The binder covers a patch on an actinomycete ATP-binding protein made up of one face of a helix, the neighbouring strand and nearby loops. It is a nanobody, and both chains are numbered sequentially, without an antibody numbering scheme. Every structure and outcome here is a computer prediction, not a laboratory measurement.

Target: MRAVSILMEAHMNIIIGVRGSARELAIDVDLDFDELSSRVEAAIRDGSVLDLVDSKKERYLIPANAIGYVQMSEQAERRVGFAIG

Starting nanobody: EVQLVESGGGLVQAGDSLRLSCTASGRTSNSLAMAWFRQAPGKEREFVSVIYLLSGGTDYADSVRGRFSISADSAKNTVYLQMNSLKPEDTAVYYCAVLNLLVPLDLMNKVKDAHWGQGTQVTVSS

Predicted complex (target, then binder):
């Protein structure tokens, strides 16, 4: 299945905790780990706006001063409806 | 699981230098940053320095900026804290941490959910 996996799009999940709030933003993005990490680091270190487009084409512009924390994970996790083994 | 082994602590005099090491082993593929924290007697644990593993970027608490330097040797999975011009107020247990989430610098003192080392004592006498 390695040849098939080369054709798969990069998919990441990002969870953003908002300052002063219990609210989290959970966003599924079509970016690989390095690209997403670079944007997140730029936001938290340099004050850049975190600009993300999710899989439904919704755009999120998250100001750096709104970010309390960021968690990232890969979306290669299998879903129950897709399980093969 | 990430395992962290710290070394390099000790007793020194004000003005001396000391270099701490932290070697990480185990699963590190999704680690975003490695950091040093410290806790002095009777005080809350506080952020000291961070290195971002993808960019190599570094940052510091104001109290150590210009005196301390963080670096990494990726071939050895090791992060160092070079501590120069040590002061008695730098006396603390120094903890290495692997961060699986990123926080802005001003919120680093609130980080609790990390993989922590056991700590190494640094004592600076006047």
């Amino acid at each position: 299945m390695r040849a098939v996996s080369i054709l798969m799009e990069a998919h990441m999940n990002i969870i953003i905790g908002v300052r002063g709030s219990a609210r989290e933003l959970a966003i599924d993005v079509d970016l690989d780990f390095d690209e997403l990490s670079s944007r997140v680091e730029a936001a938290i270190r340099d004050g850049s706006v975190l600009d993300l487009v999710d899989s439904k084409k919704e755009r999120y512009l998250i100001p750096a001063n709104a970010i309390g924390y960021v968690q990232m994970s890969e979306q290669a996790e299998r879903r129950v409806g897709f399980a093969i083994g | 699981e990430v395992q962290l082994v710290e070394s390099g602590g000790g007793l020194v005099q004000a003005g001396d230098s000391l270099r701490l090491s932290c070697t990480a082993s185990g699963r590190t593929s999704n680690s975003l940053a490695m950091a040093w924290f410290r806790q002095a007697p009777g005080k809350e644990r506080e952020f000291v320095s961070v290195i971002y593993l993808l960019s190599g970027g570094t940052d510091y608490a104001d109290s150590v900026r210009g005196r301390f330097s963080i670096s990494a040797d990726s071939a050895k999975n090791t992060v160092y804290l070079q501590m120069n011009s040590l002061k008695p107020e730098d006396t603390a247990v120094y903890y290495c941490a692997v961060l699986n989430l990123l926080v802005p610098l001003d919120l680093m003192n609130k980080v609790k959910d990390a993989h922590w080392g056991q700590g190494t004592q640094v004592t600076v006498s006047s």

Each mutant is compared with the parent sequence, meaning the best design so far. Edited residues always belong to the binder.

## Proline 104

Problem: In CDR3, Pro104 rests against the target's Arg19. What does Pro104Met do?

Solution: Predicted binding is greatly reduced, and the edit is dropped. The mutant cannot be placed on the target with confidence. Proline restricts the backbone, so it may hold the loop in a shape that methionine cannot maintain.

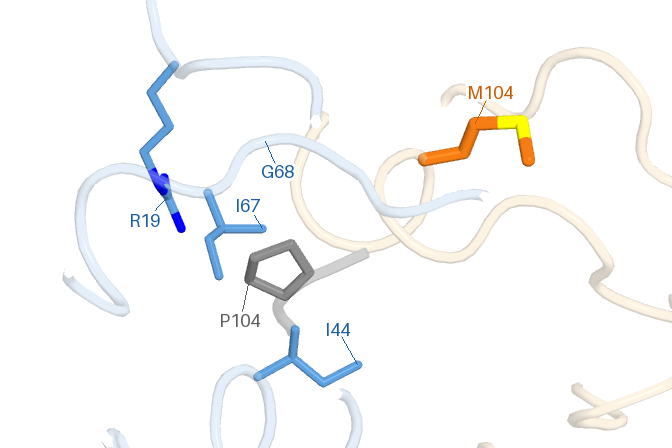
Pro104Met overlaid on the parent's pose near Arg19, Ile44, Ile67 and Gly68, with the old side chain gray, the new one orange and target residues blue. These views use one predicted model apiece and draw its polar contacts as dashes; the text goes by what most predictions agree on, which may be fewer bonds.

## Leucine 101

Problem: Leu101, also in CDR3, lies against the target's Gln71. How does Leu101Ala fare?

Solution: The predicted effect is positive, and this mutant becomes the parent sequence. Alanine still touches Gln71, so leucine's extra bulk seems unnecessary beside this polar residue, though the contacts alone do not explain the gain.

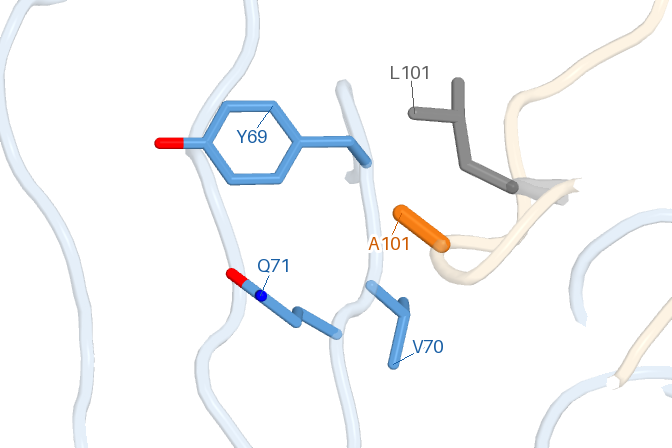
Leu101Ala beside the target's Tyr69, Val70 and Gln71.

## Leucine 32

Problem: CDR1's Leu32 contacts the target's Phe33 and Met72. What follows from Leu32Met?

Solution: Predicted binding is essentially unchanged, so leucine stays. Methionine keeps Met72 and trades Phe33 for Ser37, suggesting that either hydrophobic side chain serves here.

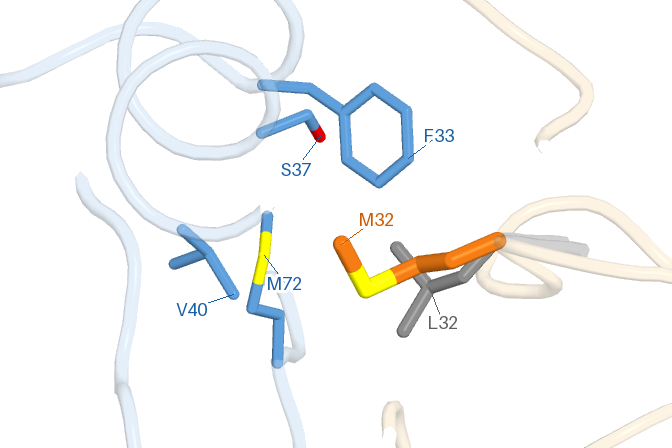
Leu32Met with the target's Phe33, Ser37, Val40 and Met72.

## Leucine 102

Problem: In CDR3, Leu102 touches the target's Val40 and forms a backbone-to-backbone hydrogen bond with Val70. What happens with Leu102Asp?

Solution: The mutant is a far poorer predicted binder and is set aside. No reliable pose emerges. Aspartate probably pays heavily for placing a negative charge among hydrophobic residues and near the target's Glu41.

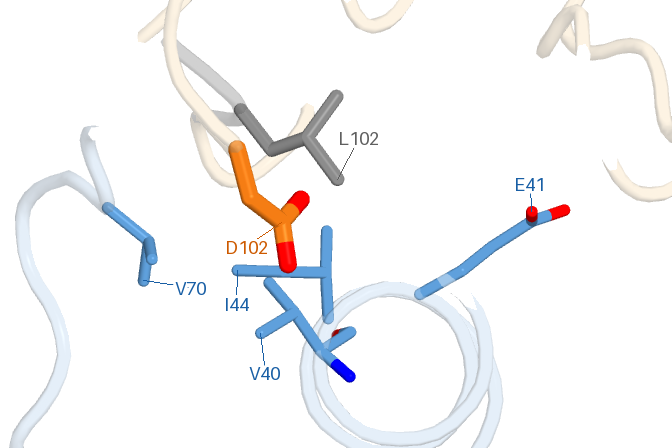
Leu102Asp overlaid on the parent's pose, with the target's Val40, Glu41, Ile44 and Val70.

## Asparagine 30

Problem: Asn30 of CDR1 leans on the target's Phe33. What is the effect of Asn30Ser?

Solution: The modelled interaction is about as strong as before, and asparagine is retained. The pose shifts, but serine still reaches Phe33, so the amide appears dispensable.

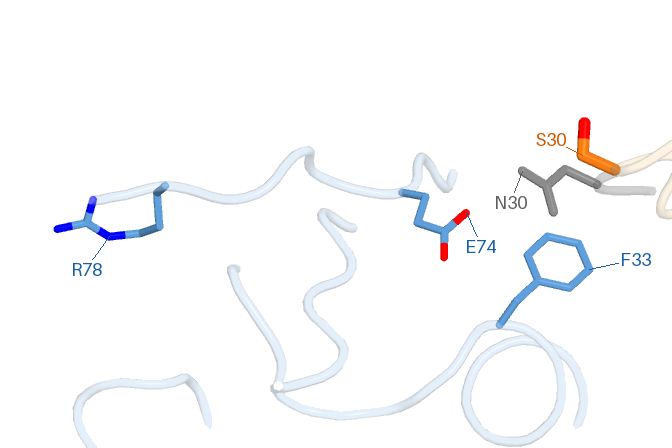
Asn30Ser near the target's Phe33, Glu74 and Arg78.

## Asparagine 100

Problem: CDR3's Asn100 only grazes the target's Val70, Gln71 and Met72. How does Asn100Tyr compare?

Solution: The modelled interaction gets weaker, so the parent stands. Tyrosine merely brushes Gln71. The binder's Pro104 gains contact with Ile67, but Ala101 loses Gln71. The ring may disturb the loop without finding a surface of its own.

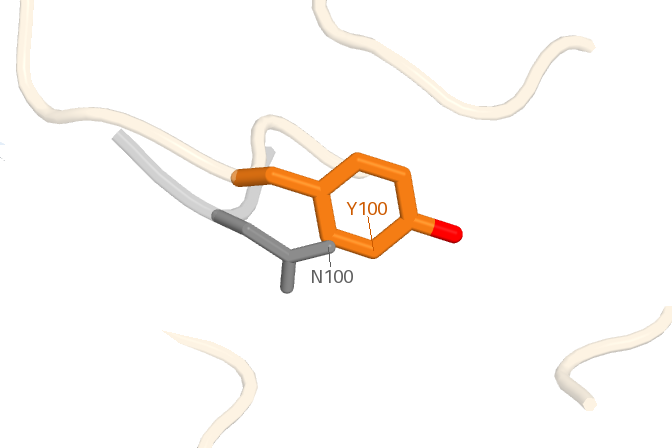
Asn100Tyr, with no target residue close enough to be drawn.

## Serine 55

Problem: In CDR2, Ser55 hydrogen-bonds to the target's Glu41. What does Ser55Gly do?

Solution: The predicted effect is negative, and serine stays. Glycine hardly reaches Glu41, and the binder's Asp59 loses its salt bridge to Arg45. New contacts from Ala101, Val103 and Asp113 to the target's Phe82 do not compensate. The hydroxyl likely helps anchor CDR2 to the helix.

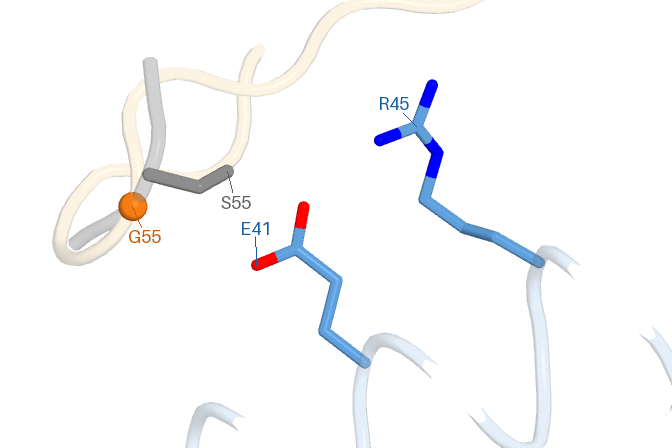
Ser55Gly beside the target's Glu41 and Arg45.

## Serine 55 and leucine 107

Problem: Ser55 bonds to the target's Glu41, while CDR3's Leu107 lies against Arg19 and Gly68. What happens when Ser55Gly and Leu107Glu are combined?

Solution: Predicted binding is sharply reduced, and neither edit is kept. Glu107 preserves leucine's contacts and adds a salt bridge to Arg19, while Leu102 picks up Glu41 and Met72. However, Gly55 lacks the hydrogen bond, Thr58 and Asp59 lose their bonds to Arg45, and Pro104 leaves Arg19. The drop exceeds that of Ser55Gly alone, so glutamate seems to add harm, perhaps because this site suits a nonpolar side chain.

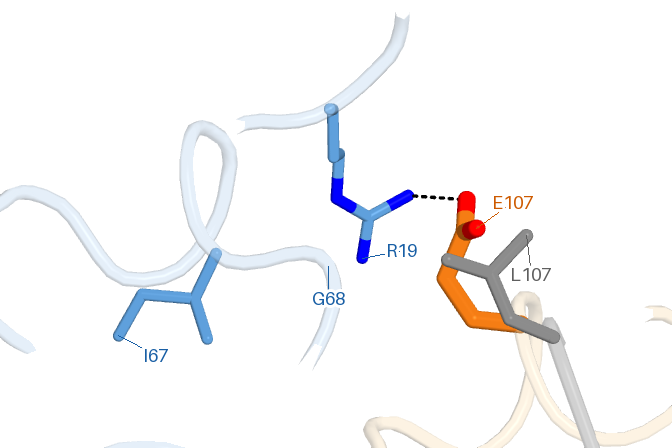
Leu107Glu with the target's Arg19, Ile67 and Gly68.

## Threonine 28

Problem: Thr28 in CDR1 has no consistent contact with the target. What comes of Thr28Tyr?

Solution: The predicted effect is neutral, and the edit is not adopted. Tyrosine finds no lasting contact either, presumably because the position lies outside the interface.

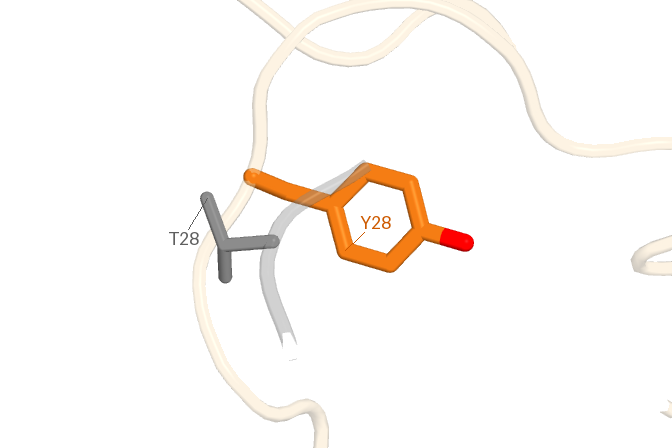
Thr28Tyr, with the old binder overlaid on the new pose and no target residue near enough to be drawn.

## Tyrosine 52

Problem: CDR2's Tyr52 rests on the target's Glu41 and Arg45. How does Tyr52Trp perform?

Solution: This is a poorer predicted binder, so tyrosine remains. Tryptophan keeps both contacts and reaches Ile44, but the binder's Pro104 loses its own contact with Ile44. The larger ring may crowd CDR3.

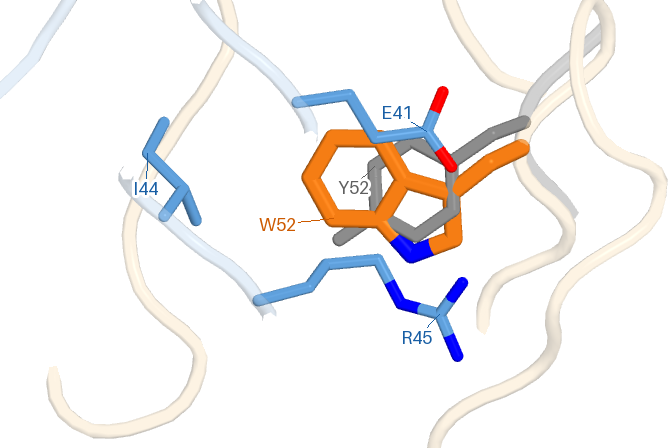
Tyr52Trp against the target's Glu41, Ile44 and Arg45.

## Tyrosine 52 again

Problem: With Tyr52 still lying across the target's Glu41 and Arg45, what does Tyr52Lys do?

Solution: The modelled interaction gets much weaker, and the mutant is discarded. Its placement on the target is uncertain. Lysine could in principle pair with Glu41, but it lacks tyrosine's flat surface and may be repelled by Arg45.

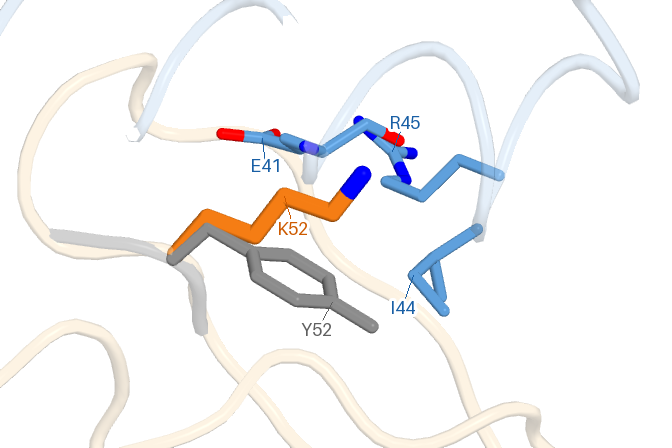
Tyr52Lys overlaid on the parent's pose, with the target's Glu41, Ile44 and Arg45.

## Leucine 102 again

Problem: Leu102 contacts the target's Val40 and pairs its backbone with Val70. What about Leu102Met?

Solution: Predicted binding is about the same, and leucine stays. Methionine retains both interactions and also touches Glu41 and Ile44. The site appears to accept a longer uncharged side chain, although extra contact brings no clear benefit here.

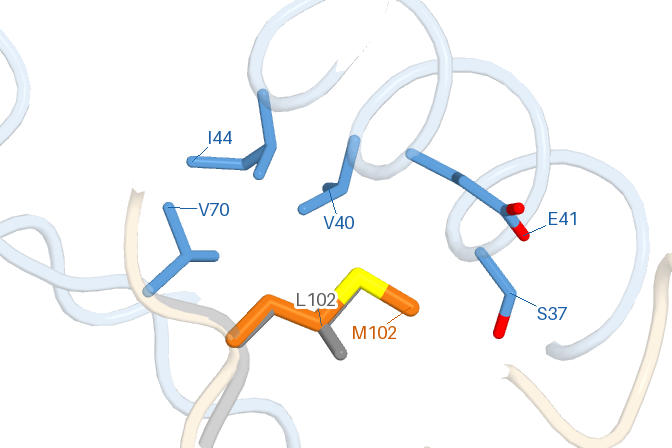
Leu102Met among the target's Ser37, Val40, Glu41, Ile44 and Val70.

## Leucine 54

Problem: In the parent sequence, CDR2's Leu54 sits against the target's Asp34. What results from Leu54Arg?

Solution: Predicted binding is improved, and this mutant is the new parent sequence. Arginine touches Phe33 and Asp34 and forms a salt bridge with the latter. It probably suits this acidic spot better than leucine, enough to outweigh the contacts lost by Ala101 with Gln71 and by Pro104 with Gly68.

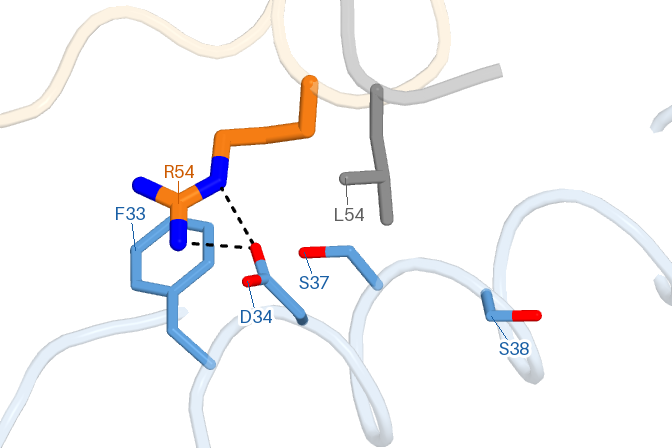
Leu54Arg near the target's Phe33, Asp34, Ser37 and Ser38.

## Arginine 54 and threonine 58

Problem: Arg54 touches the target's Phe33 and forms a salt bridge with Asp34, while CDR2's Thr58 makes a backbone hydrogen bond to Arg45. How do Arg54Gln and Thr58Leu fare together?

Solution: The predicted effect is negative, so both are dropped. Gln54 contacts Ser37 instead, and Leu58 scarcely meets Arg45. Two polar links to the helix disappear at once, and either loss could be responsible.

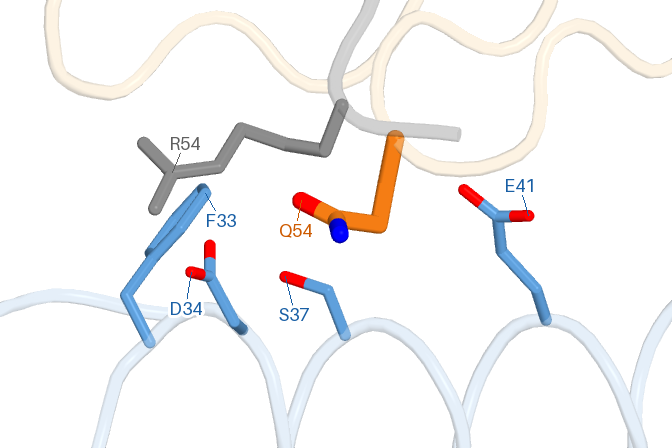
Arg54Gln with the target's Phe33, Asp34, Ser37 and Glu41.

## Arginine 54 and leucine 102

Problem: Arg54 engages the target's Phe33 and Asp34, while Leu102 touches Val40 and Met72 and bonds to the Val70 backbone. What do Arg54Thr and Leu102Tyr do together?

Solution: The mutant is a better predicted binder and becomes the parent sequence. Thr54 gives up the salt bridge and rests on Phe33 and Ser37. Tyr102 keeps leucine's interactions, adds contact with Glu41 and Ile44, and hydrogen-bonds to Ser37 and Glu41. Elsewhere, Ala101 and Asp113 reach the target's Phe82 and Lys110 pairs its backbone with Gly85, while Leu32 loses Met72. A hydrophobic ring with a polar tip plausibly suits this mixed surface, but neither edit is tested alone, so the credit cannot be assigned.

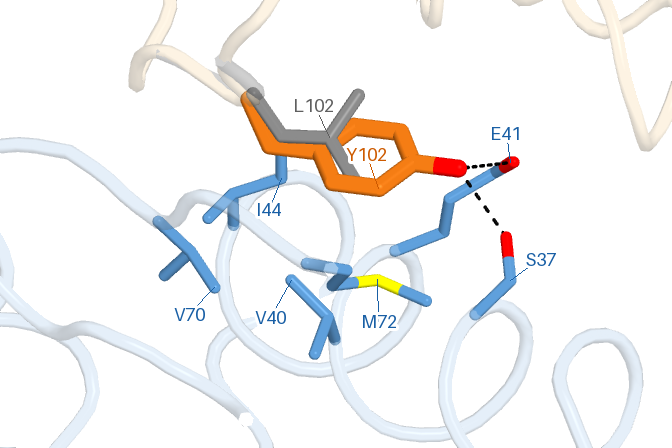
Leu102Tyr among the target's Ser37, Val40, Glu41, Ile44, Val70 and Met72.

## Tyrosine 52 and lysine 110

Problem: Tyr52 lies on the target's Glu41 and Arg45, and CDR3's Lys110 touches Gly85 and shares a backbone hydrogen bond with it. What follows from Tyr52Gly with Lys110Arg?

Solution: The modelled interaction gets far weaker, and the parent is kept. Gly52 only skims Glu41, whereas Arg110 preserves the Gly85 interactions and adds Ile84. Thr54 gains a hydrogen bond to Ser37 and Val111 reaches Phe82, but Thr58 loses Arg45, Tyr102 loses Ile44 and Pro104 loses Ile67. Removing the ring is the likelier cause, given the other results at position 52, though the edits are not separated.

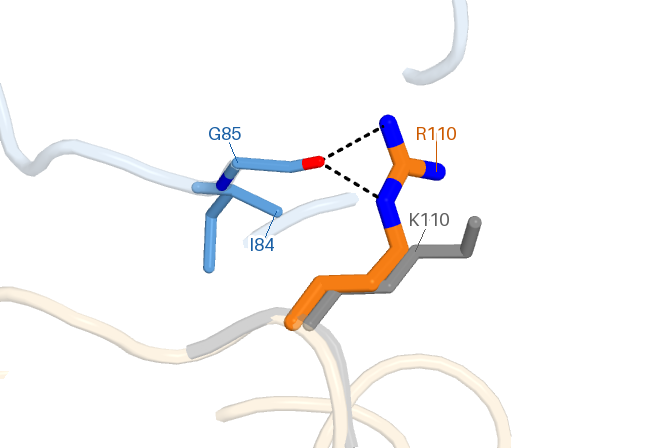
Lys110Arg beside the target's Ile84 and Gly85.

## What the target wants

The best design carries Leu101Ala, Leu54Thr and Leu102Tyr. It is a far better predicted binder than the starting nanobody, and its interface is modelled with confidence.

Best design: EVQLVESGGGLVQAGDSLRLSCTASGRTSNSLAMAWFRQAPGKEREFVSVIYLTSGGTDYADSVRGRFSISADSAKNTVYLQMNSLKPEDTAVYYCAVLNAYVPLDLMNKVKDAHWGQGTQVTVSS

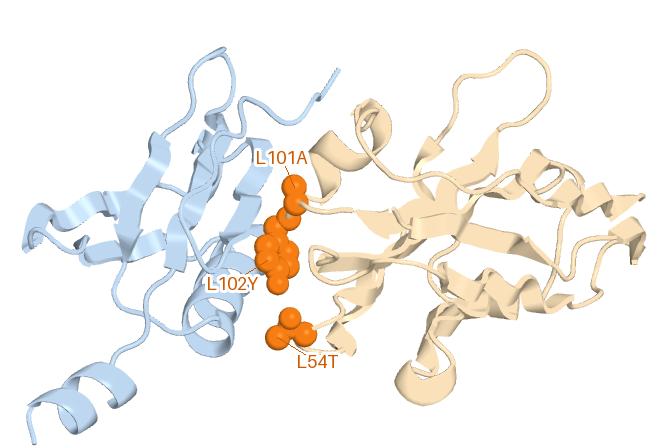
The whole final complex, with the target pale blue, the binder pale orange and side chains that differ from the start as orange spheres.

Along the target's helix, the predictions favor a CDR2 with Tyr52 across Glu41 and Arg45, a Ser55 hydroxyl for Glu41, and an intact backbone bond from Thr58 to Arg45. At binder position 54 they favor arginine over leucine, or threonine when paired with Tyr102.

In CDR3, they favor a small residue at 101 and a sizeable uncharged one at 102, whose backbone pairs with the target's Val70. Tyrosine there also reaches Ser37 and Glu41. Pro104 and Leu107 are best preserved. In the best model, the binder's Asp106 also pairs with Arg19, and CDR3 holds the target's tail from Phe82 to Gly85. The CDR1 edits tried make little difference.

The predictions argue against aspartate at 102, tyrosine at 100, methionine at 104, glycine at 55, replacing Tyr52, and probably glutamate at 107. An added contact or salt bridge does not ensure stronger predicted binding, especially when existing ones are lost.